# Changing a minibinder against YybR

The target is the putative HTH-type transcriptional regulator YybR.

Target sequence: MHSKKFTQKSHQNQVEEPIRDIICPMSDTICTISKSWTLLILWHLKVGKKRFNKIIEELGNISPKTLTKRLRELEDHGLVDRKRFNEIPPRVEYSLNQKGVELIKCFKYLDIWHSKWNYEK

Starting binder sequence: QEPPLSGYALLAMMLMRNAAEESGLSEEQTIDLAYRHYRVFLAADPDSESPELTRDEFARAYRRLFGQ

All structures and effects on binding here are computational predictions, and none has been measured.

## Trial 1: Leu15 to Trp and Asn18 to Ile

Relative to the starting design, changing Leu15 to Trp and Asn18 to Ile greatly weakens the predicted association. In the binder's first helix, Leu15 rests against the target's Leu39 and Leu40, while Asn18 only grazes target residues Ser34, Lys35 and Ser36. The variant cannot be placed reliably. An indole may be too bulky between those leucines, or Ile may suit its polar neighbours poorly, and the paired changes don't tell us which.

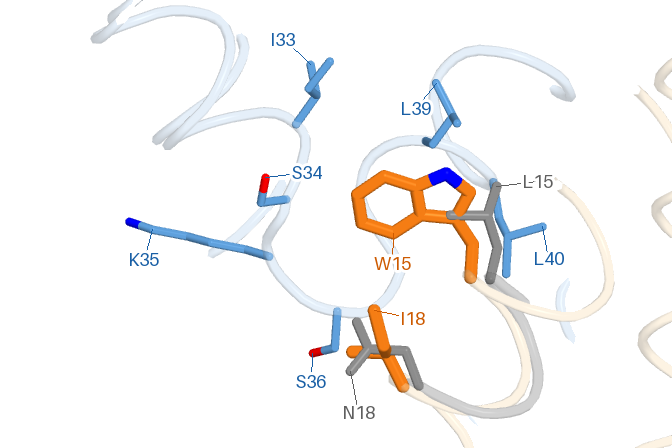
Leu15 to Trp and Asn18 to Ile near target Lys35, Ser36, Leu39 and Leu40, with old side chains in gray, new ones in orange and target residues in blue. These views use one predicted model apiece and draw its polar contacts as dashes; the discussion ignores those that don't recur across predictions.

## Trial 2: Leu5 to Lys

If I had to sum up the predicted effect of Leu5 to Lys in a word, it'd be neutral. In the binder's N-terminal loop, this residue's backbone hydrogen bond moves from the target's His114 to Ser115, and binder Pro4 loses contact with target Tyr119. That looks like a rearrangement with no net benefit, and the starting design remains the current lead.

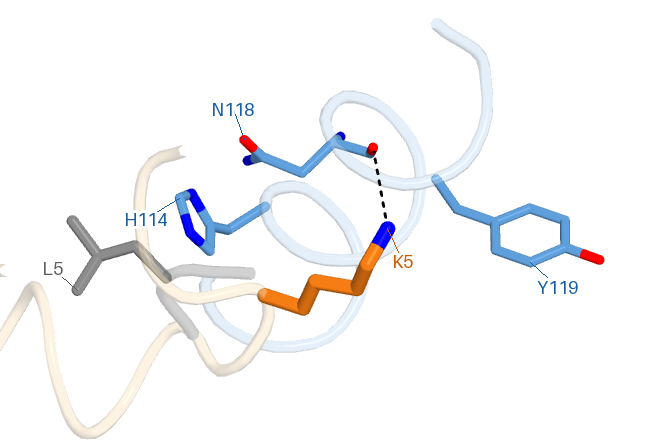
Leu5 to Lys, shown with target His114, Asn118 and Tyr119.

## Trial 3: Leu15 to Phe

Carrying Leu15 to Phe, the design is predicted to bind far more weakly than the current lead. No dependable binding mode emerges to replace the leucine's contacts with target Leu39 and Leu40. This time position 15 changes alone, and Phe is still hydrophobic, so I suspect the size and rigidity of the ring are the problem.

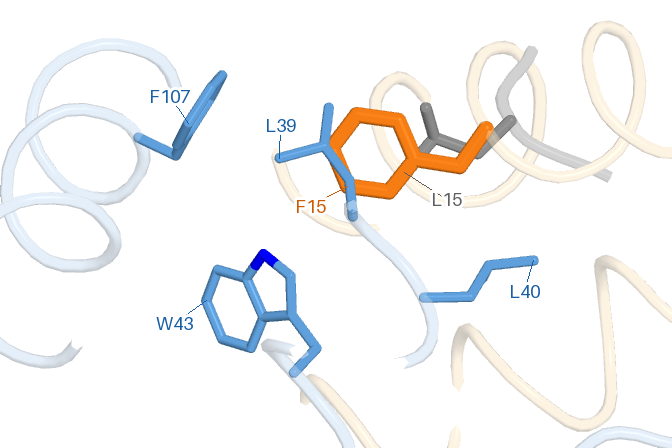
Leu15 to Phe among target Leu39, Leu40, Trp43 and Phe107.

## Trial 4: Leu25 to Trp

The modelled interaction of the Leu25 to Trp variant loses a great deal of strength against the current lead. Leu25 sits in the loop between the binder's first two helices and leans on the target's Asn61. With Trp there, the arrangement of the complex becomes uncertain. The larger side chain may crowd that target loop or disturb the binder's own turn.

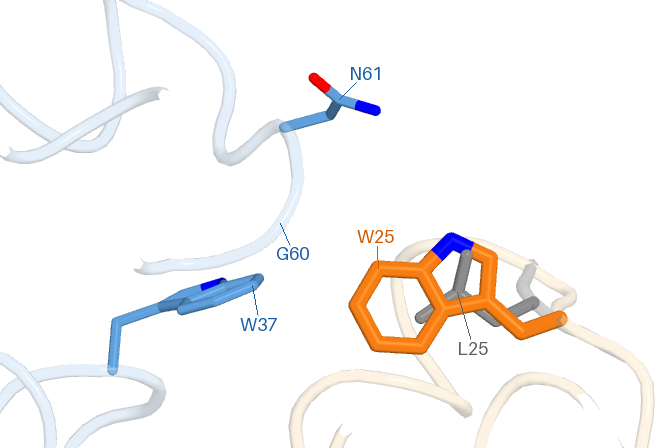
Leu25 to Trp beside target Trp37, Gly60 and Asn61.

## Trial 5: Ala19 to Lys and Ala44 to Ser

Relative to the current lead, Ala19 to Lys with Ala44 to Ser sharply weakens the computed association. The binder's Ala19, in the first helix, lies against target Trp37. Its Ala44, in the second, meets target Trp43 and Lys46 and hydrogen bonds to the latter through its backbone. The variant has no trustworthy placement. Both changes put polar groups where a methyl sat close to a tryptophan, so either could be responsible.

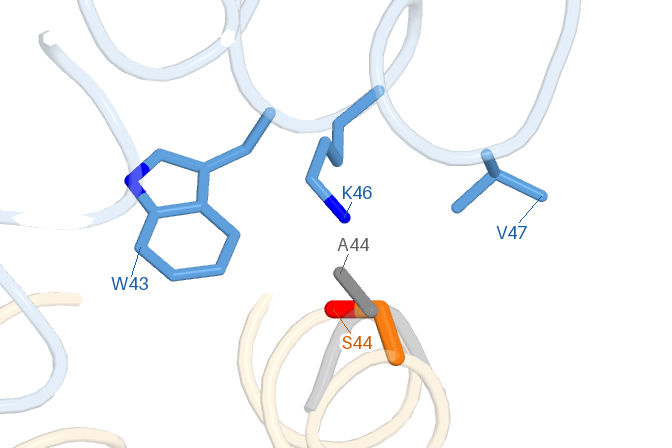
Ala44 to Ser near target Trp43, Lys46 and Val47, with the variant laid onto the earlier design's pose.

## Trial 6: Leu15 to Val

In a word, the prediction for Leu15 to Val is worse, though the drop is milder than with Phe. Again the binder's position is uncertain. Val is shorter and may not reach the target's Leu39 and Leu40, and its beta branching is less favorable in a helix. With both larger and smaller replacements faring poorly, this spot seems to need leucine's particular shape.

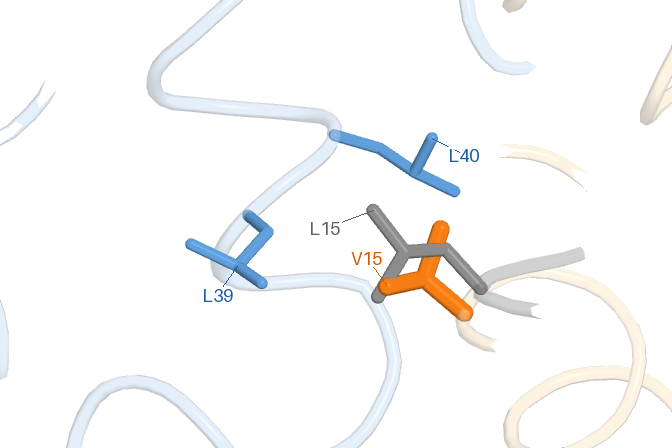
Leu15 to Val opposite target Leu39 and Leu40.

## Trial 7: Met16 to Tyr and Ala44 to Ile

With Met16 to Tyr and Ala44 to Ile, the design is expected to be a much weaker binder than the current lead. Met16, in the binder's first helix, normally lies against target Trp37, and Ala44 fits beside target Trp43 and Lys46. Both replacements add bulk, so crowding is plausible. Without a reliable model of the complex or either change on its own, I can't assign the blame.

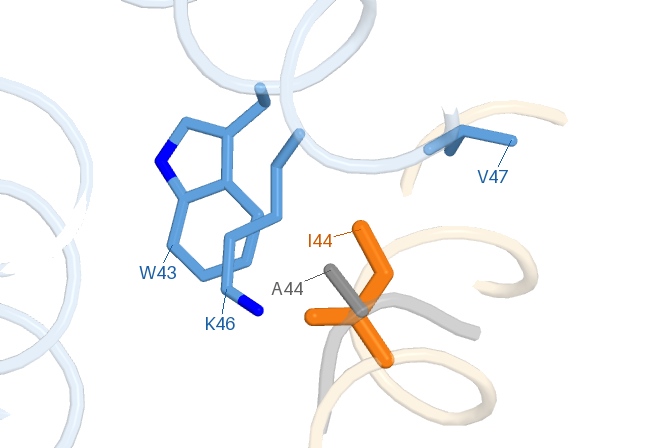
Ala44 to Ile next to target Trp43, Lys46 and Val47.

## Trial 8: Met16 to Gln

The predicted interaction of the Met16 to Gln variant gains strength over the current lead. Where Met pressed against the target's Trp37, Gln only brushes Trp37, Leu40 and Asn61. Elsewhere, binder Val40 picks up target Val47, while binder Leu11 loses target Phe107. These contacts don't clearly explain the gain, although an amide of similar length to Met may suit a partly polar site near Asn61. This variant becomes the current lead.

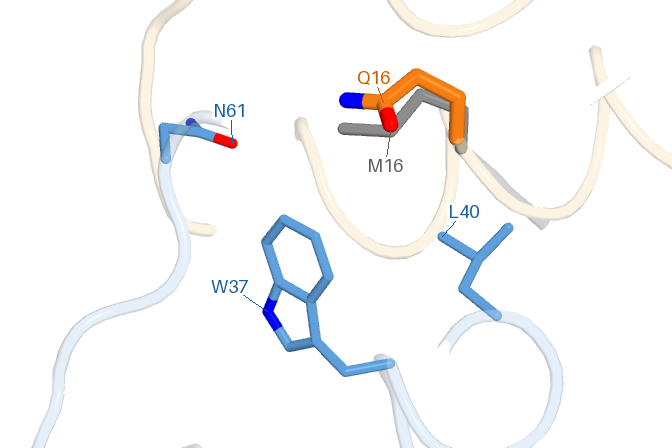
Met16 to Gln, shown with target Trp37, Leu40 and Asn61.

## Trial 9: Phe41 to Trp

Relative to the current lead, Phe41 to Trp weakens the modelled association. In the binder's second helix, Phe41 contacts target Leu40 and Trp43. Trp keeps both and also reaches target His44, with a hydrogen bond. Binder Leu10, Glu22 and Ala44 gain contacts too, with target His114, Ser36 and Val47 respectively.

However, binder Ser6 loses its backbone hydrogen bond to target Tyr119, and binder Tyr8 loses its packing and backbone hydrogen bond with target Asp111. My reading is that the bigger ring shifts the binder, improving local contacts at the expense of its N-terminal end.

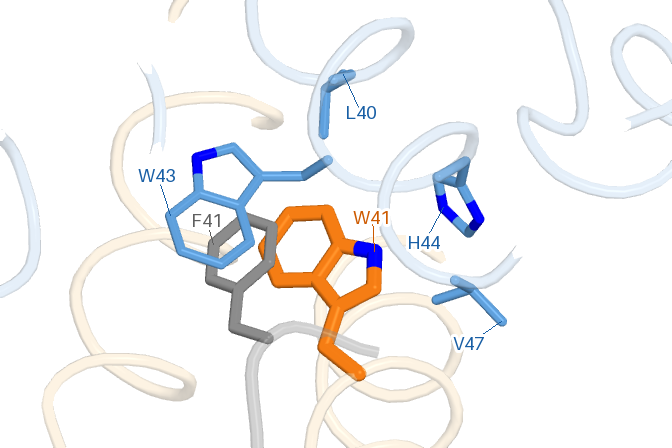
Phe41 to Trp among target Leu40, Trp43, His44 and Val47.

## Trial 10: Leu5 to Pro and Ser6 to Glu

My one-word summary of the prediction for Leu5 to Pro with Ser6 to Glu is worse. In the current lead, both of these binder loop residues make backbone hydrogen bonds to target Tyr119. Afterwards, Pro5 has no consistent contact and Glu6 merely skims target Ser115. Proline restricts the backbone and lacks an amide hydrogen, while Glu brings negative charge toward the region of target Asp111. Either could unsettle the loop.

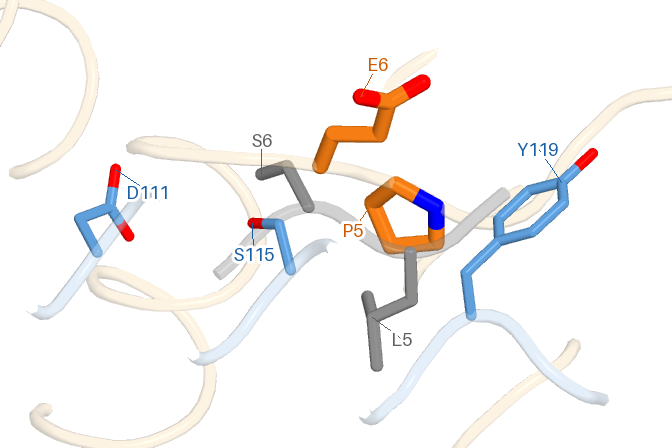
Leu5 to Pro and Ser6 to Glu near target Asp111, Ser115 and Tyr119.

## Trial 11: Phe41 to Ile

Carrying Phe41 to Ile, the design is predicted to be a stronger binder than the current lead. Ile gives up target Leu40 but keeps Trp43, which binder Tyr8 and Ala44 no longer contact. In exchange, binder Gly7 gains a backbone hydrogen bond to target His114, Tyr8 meets target Lys108, and Leu11 recovers target Phe107.

This fits the Trp result: less bulk at position 41 may let the binder's first helix settle against the target's C-terminal helix. Ile41 joins Gln16 in the current lead.

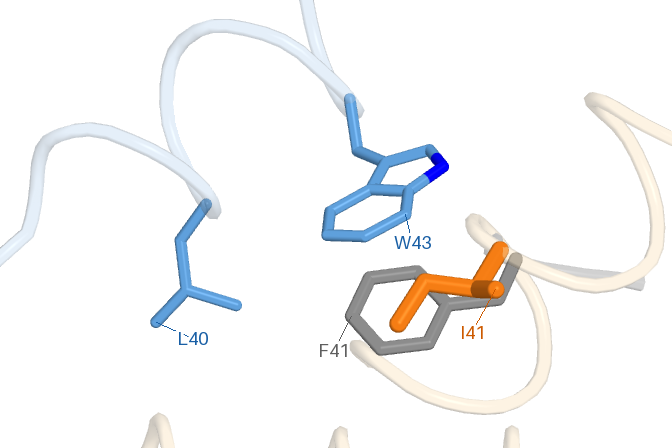
Phe41 to Ile beside target Leu40 and Trp43.

## Trial 12: Pro3 to Val and Leu5 to Lys

With Pro3 to Val and Leu5 to Lys, the computed interaction gains strength over the current lead. Pro3 had no steady partner, and Val sits lightly against target His114 and Asn118. Leu5 was by now only grazing His114, whereas Lys makes a backbone hydrogen bond to target Ser115 and lies along Tyr119. Binder Pro4 leaves Tyr119 and takes over from Gly7 in forming a backbone hydrogen bond to His114.

Lys5 was neutral in the starting design, so the benefit may come from Val3, from the pair, or from the altered background. Both changes are carried forward.

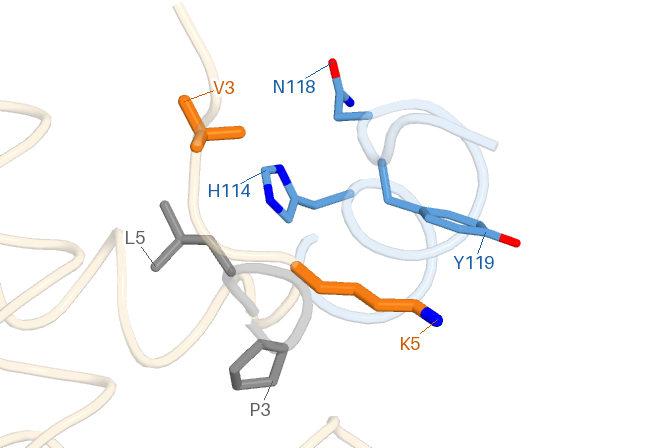
Pro3 to Val and Leu5 to Lys, shown with target His114, Asn118 and Tyr119.

## Trial 13: Ala20 to Lys

Relative to the current lead, Ala20 to Lys leaves the predicted association essentially unaltered. Just past the binder's first helix, Ala20 makes only glancing contact with target Asn61, and Lys finds no lasting partner, probably facing solvent. Neighbouring binder Glu21 gains contacts with target Trp37 and Ile62, to no evident benefit. The current lead keeps Ala20.

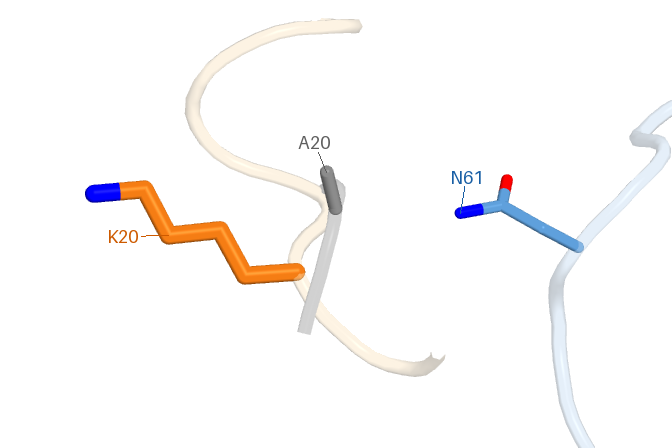
Ala20 to Lys near target Asn61.

## Trial 14: Ala19 to Arg

If I had to sum up the prediction for Ala19 to Arg, it'd be much worse. Arg keeps the contact with target Trp37 and adds Ser36, but binder Leu15 loses target Trp43. The long, charged side chain may prop the helix away from the hydrophobic surface. That would also fit the earlier Lys19 variant, although that one carried a second change.

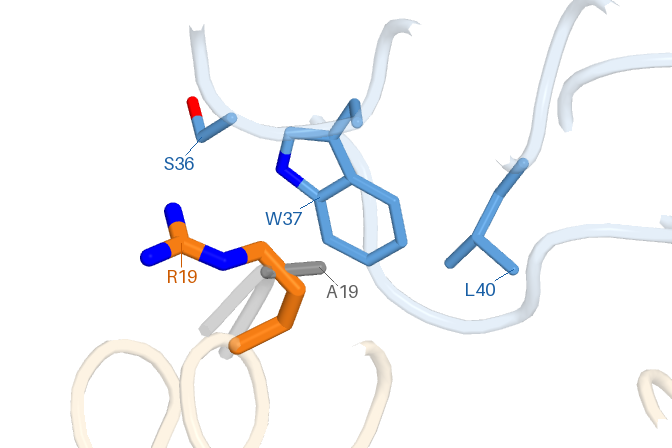
Ala19 to Arg alongside target Ser36, Trp37 and Leu40.

## Trial 15: Val40 to Ser

Carrying Val40 to Ser, the design is expected to bind far more weakly than the current lead. From the binder's second helix, Val40 nestles against target Trp43, His44 and Val47. Ser retains only His44, to which it adds a hydrogen bond. That bond apparently cannot repay the lost hydrophobic contact, perhaps because the hydroxyl could bond just as well to water.

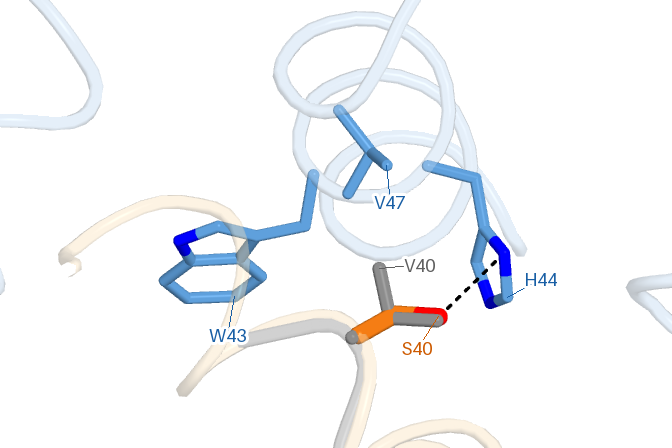
Val40 to Ser facing target Trp43, His44 and Val47.

## Trial 16: Lys5 to Leu

The modelled interaction of the Lys5 to Leu variant loses strength against the current lead. Lys5's backbone hydrogen bond to target Ser115 and its packing with Tyr119 give way to a backbone bond to Tyr119. Binder Pro4 returns to Tyr119, handing the His114 backbone bond back to Gly7, and binder Ser50 loses its hydrogen bond to target Asp111.

Because Val3 stays in place, this isolates a contribution from Lys5 in this background, possibly through how it positions the loop. Lys5 is retained.

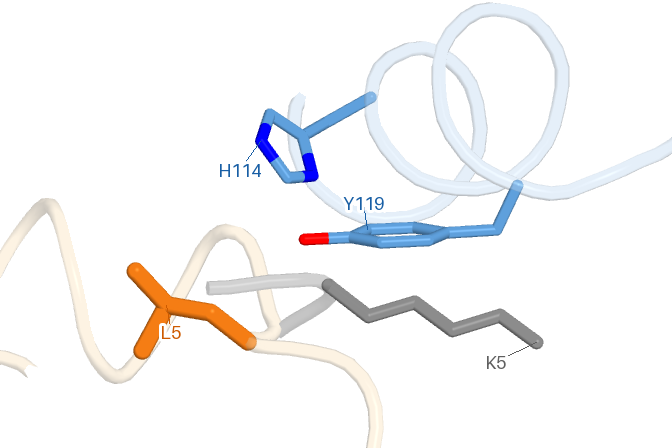
Lys5 to Leu beside target His114 and Tyr119.

## The final design and what YybR wants

The best design comes from trial 12 and combines Pro3 to Val, Leu5 to Lys, Met16 to Gln and Phe41 to Ile. It is predicted to bind far better than the starting design, with a confidently modelled interface.

Final binder sequence: QEVPKSGYALLAMMLQRNAAEESGLSEEQTIDLAYRHYRVILAADPDSESPELTRDEFARAYRRLFGQ

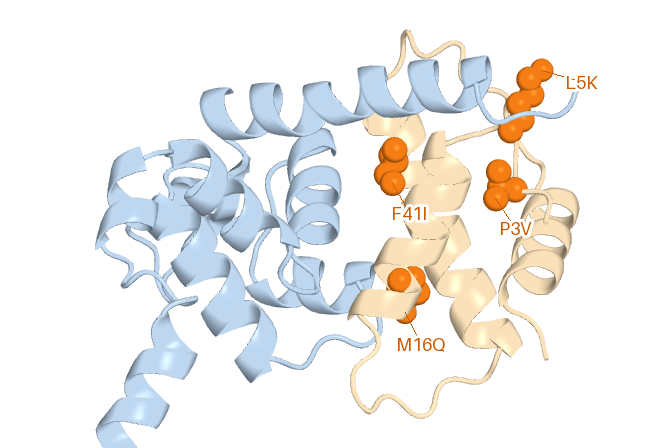
The whole final complex, with the target in pale blue, the binder in pale orange and side chains that differ from the start as orange spheres.

The predictions favor modestly sized aliphatic side chains over the target's hydrophobic patch of Leu39, Leu40, Trp43, Val47 and Phe107. Binder Leu11, Leu15, Val40 and Ile41 cover it. Position 15 prefers Leu to Phe or Val, position 40 prefers Val to Ser, and position 41 does better with Ile than with an aromatic ring. Against target Trp37, a small Ala19 is favored.

The edges are more polar. Near target Asn61, the predictions favor binder Gln16, which hydrogen bonds to it in the final model, and Leu25 over Trp. The binder's N-terminal stretch makes backbone hydrogen bonds to target Asp111, His114 and Ser115, with Lys preferred at position 5 in the final background. Binder His37 hydrogen bonds to target His44, Arg36 to the backbone of target Glu57 and Glu58, and Asp45 forms a salt bridge with target Lys108, though no trial changes these.

The predictions argue against large rings at binder positions 15, 25 and 41, a long charged side chain at 19, and giving up hydrophobic contact for a hydrogen bond at 40. A change that adds contacts locally can still be predicted to bind worse when the rest of the interface loosens.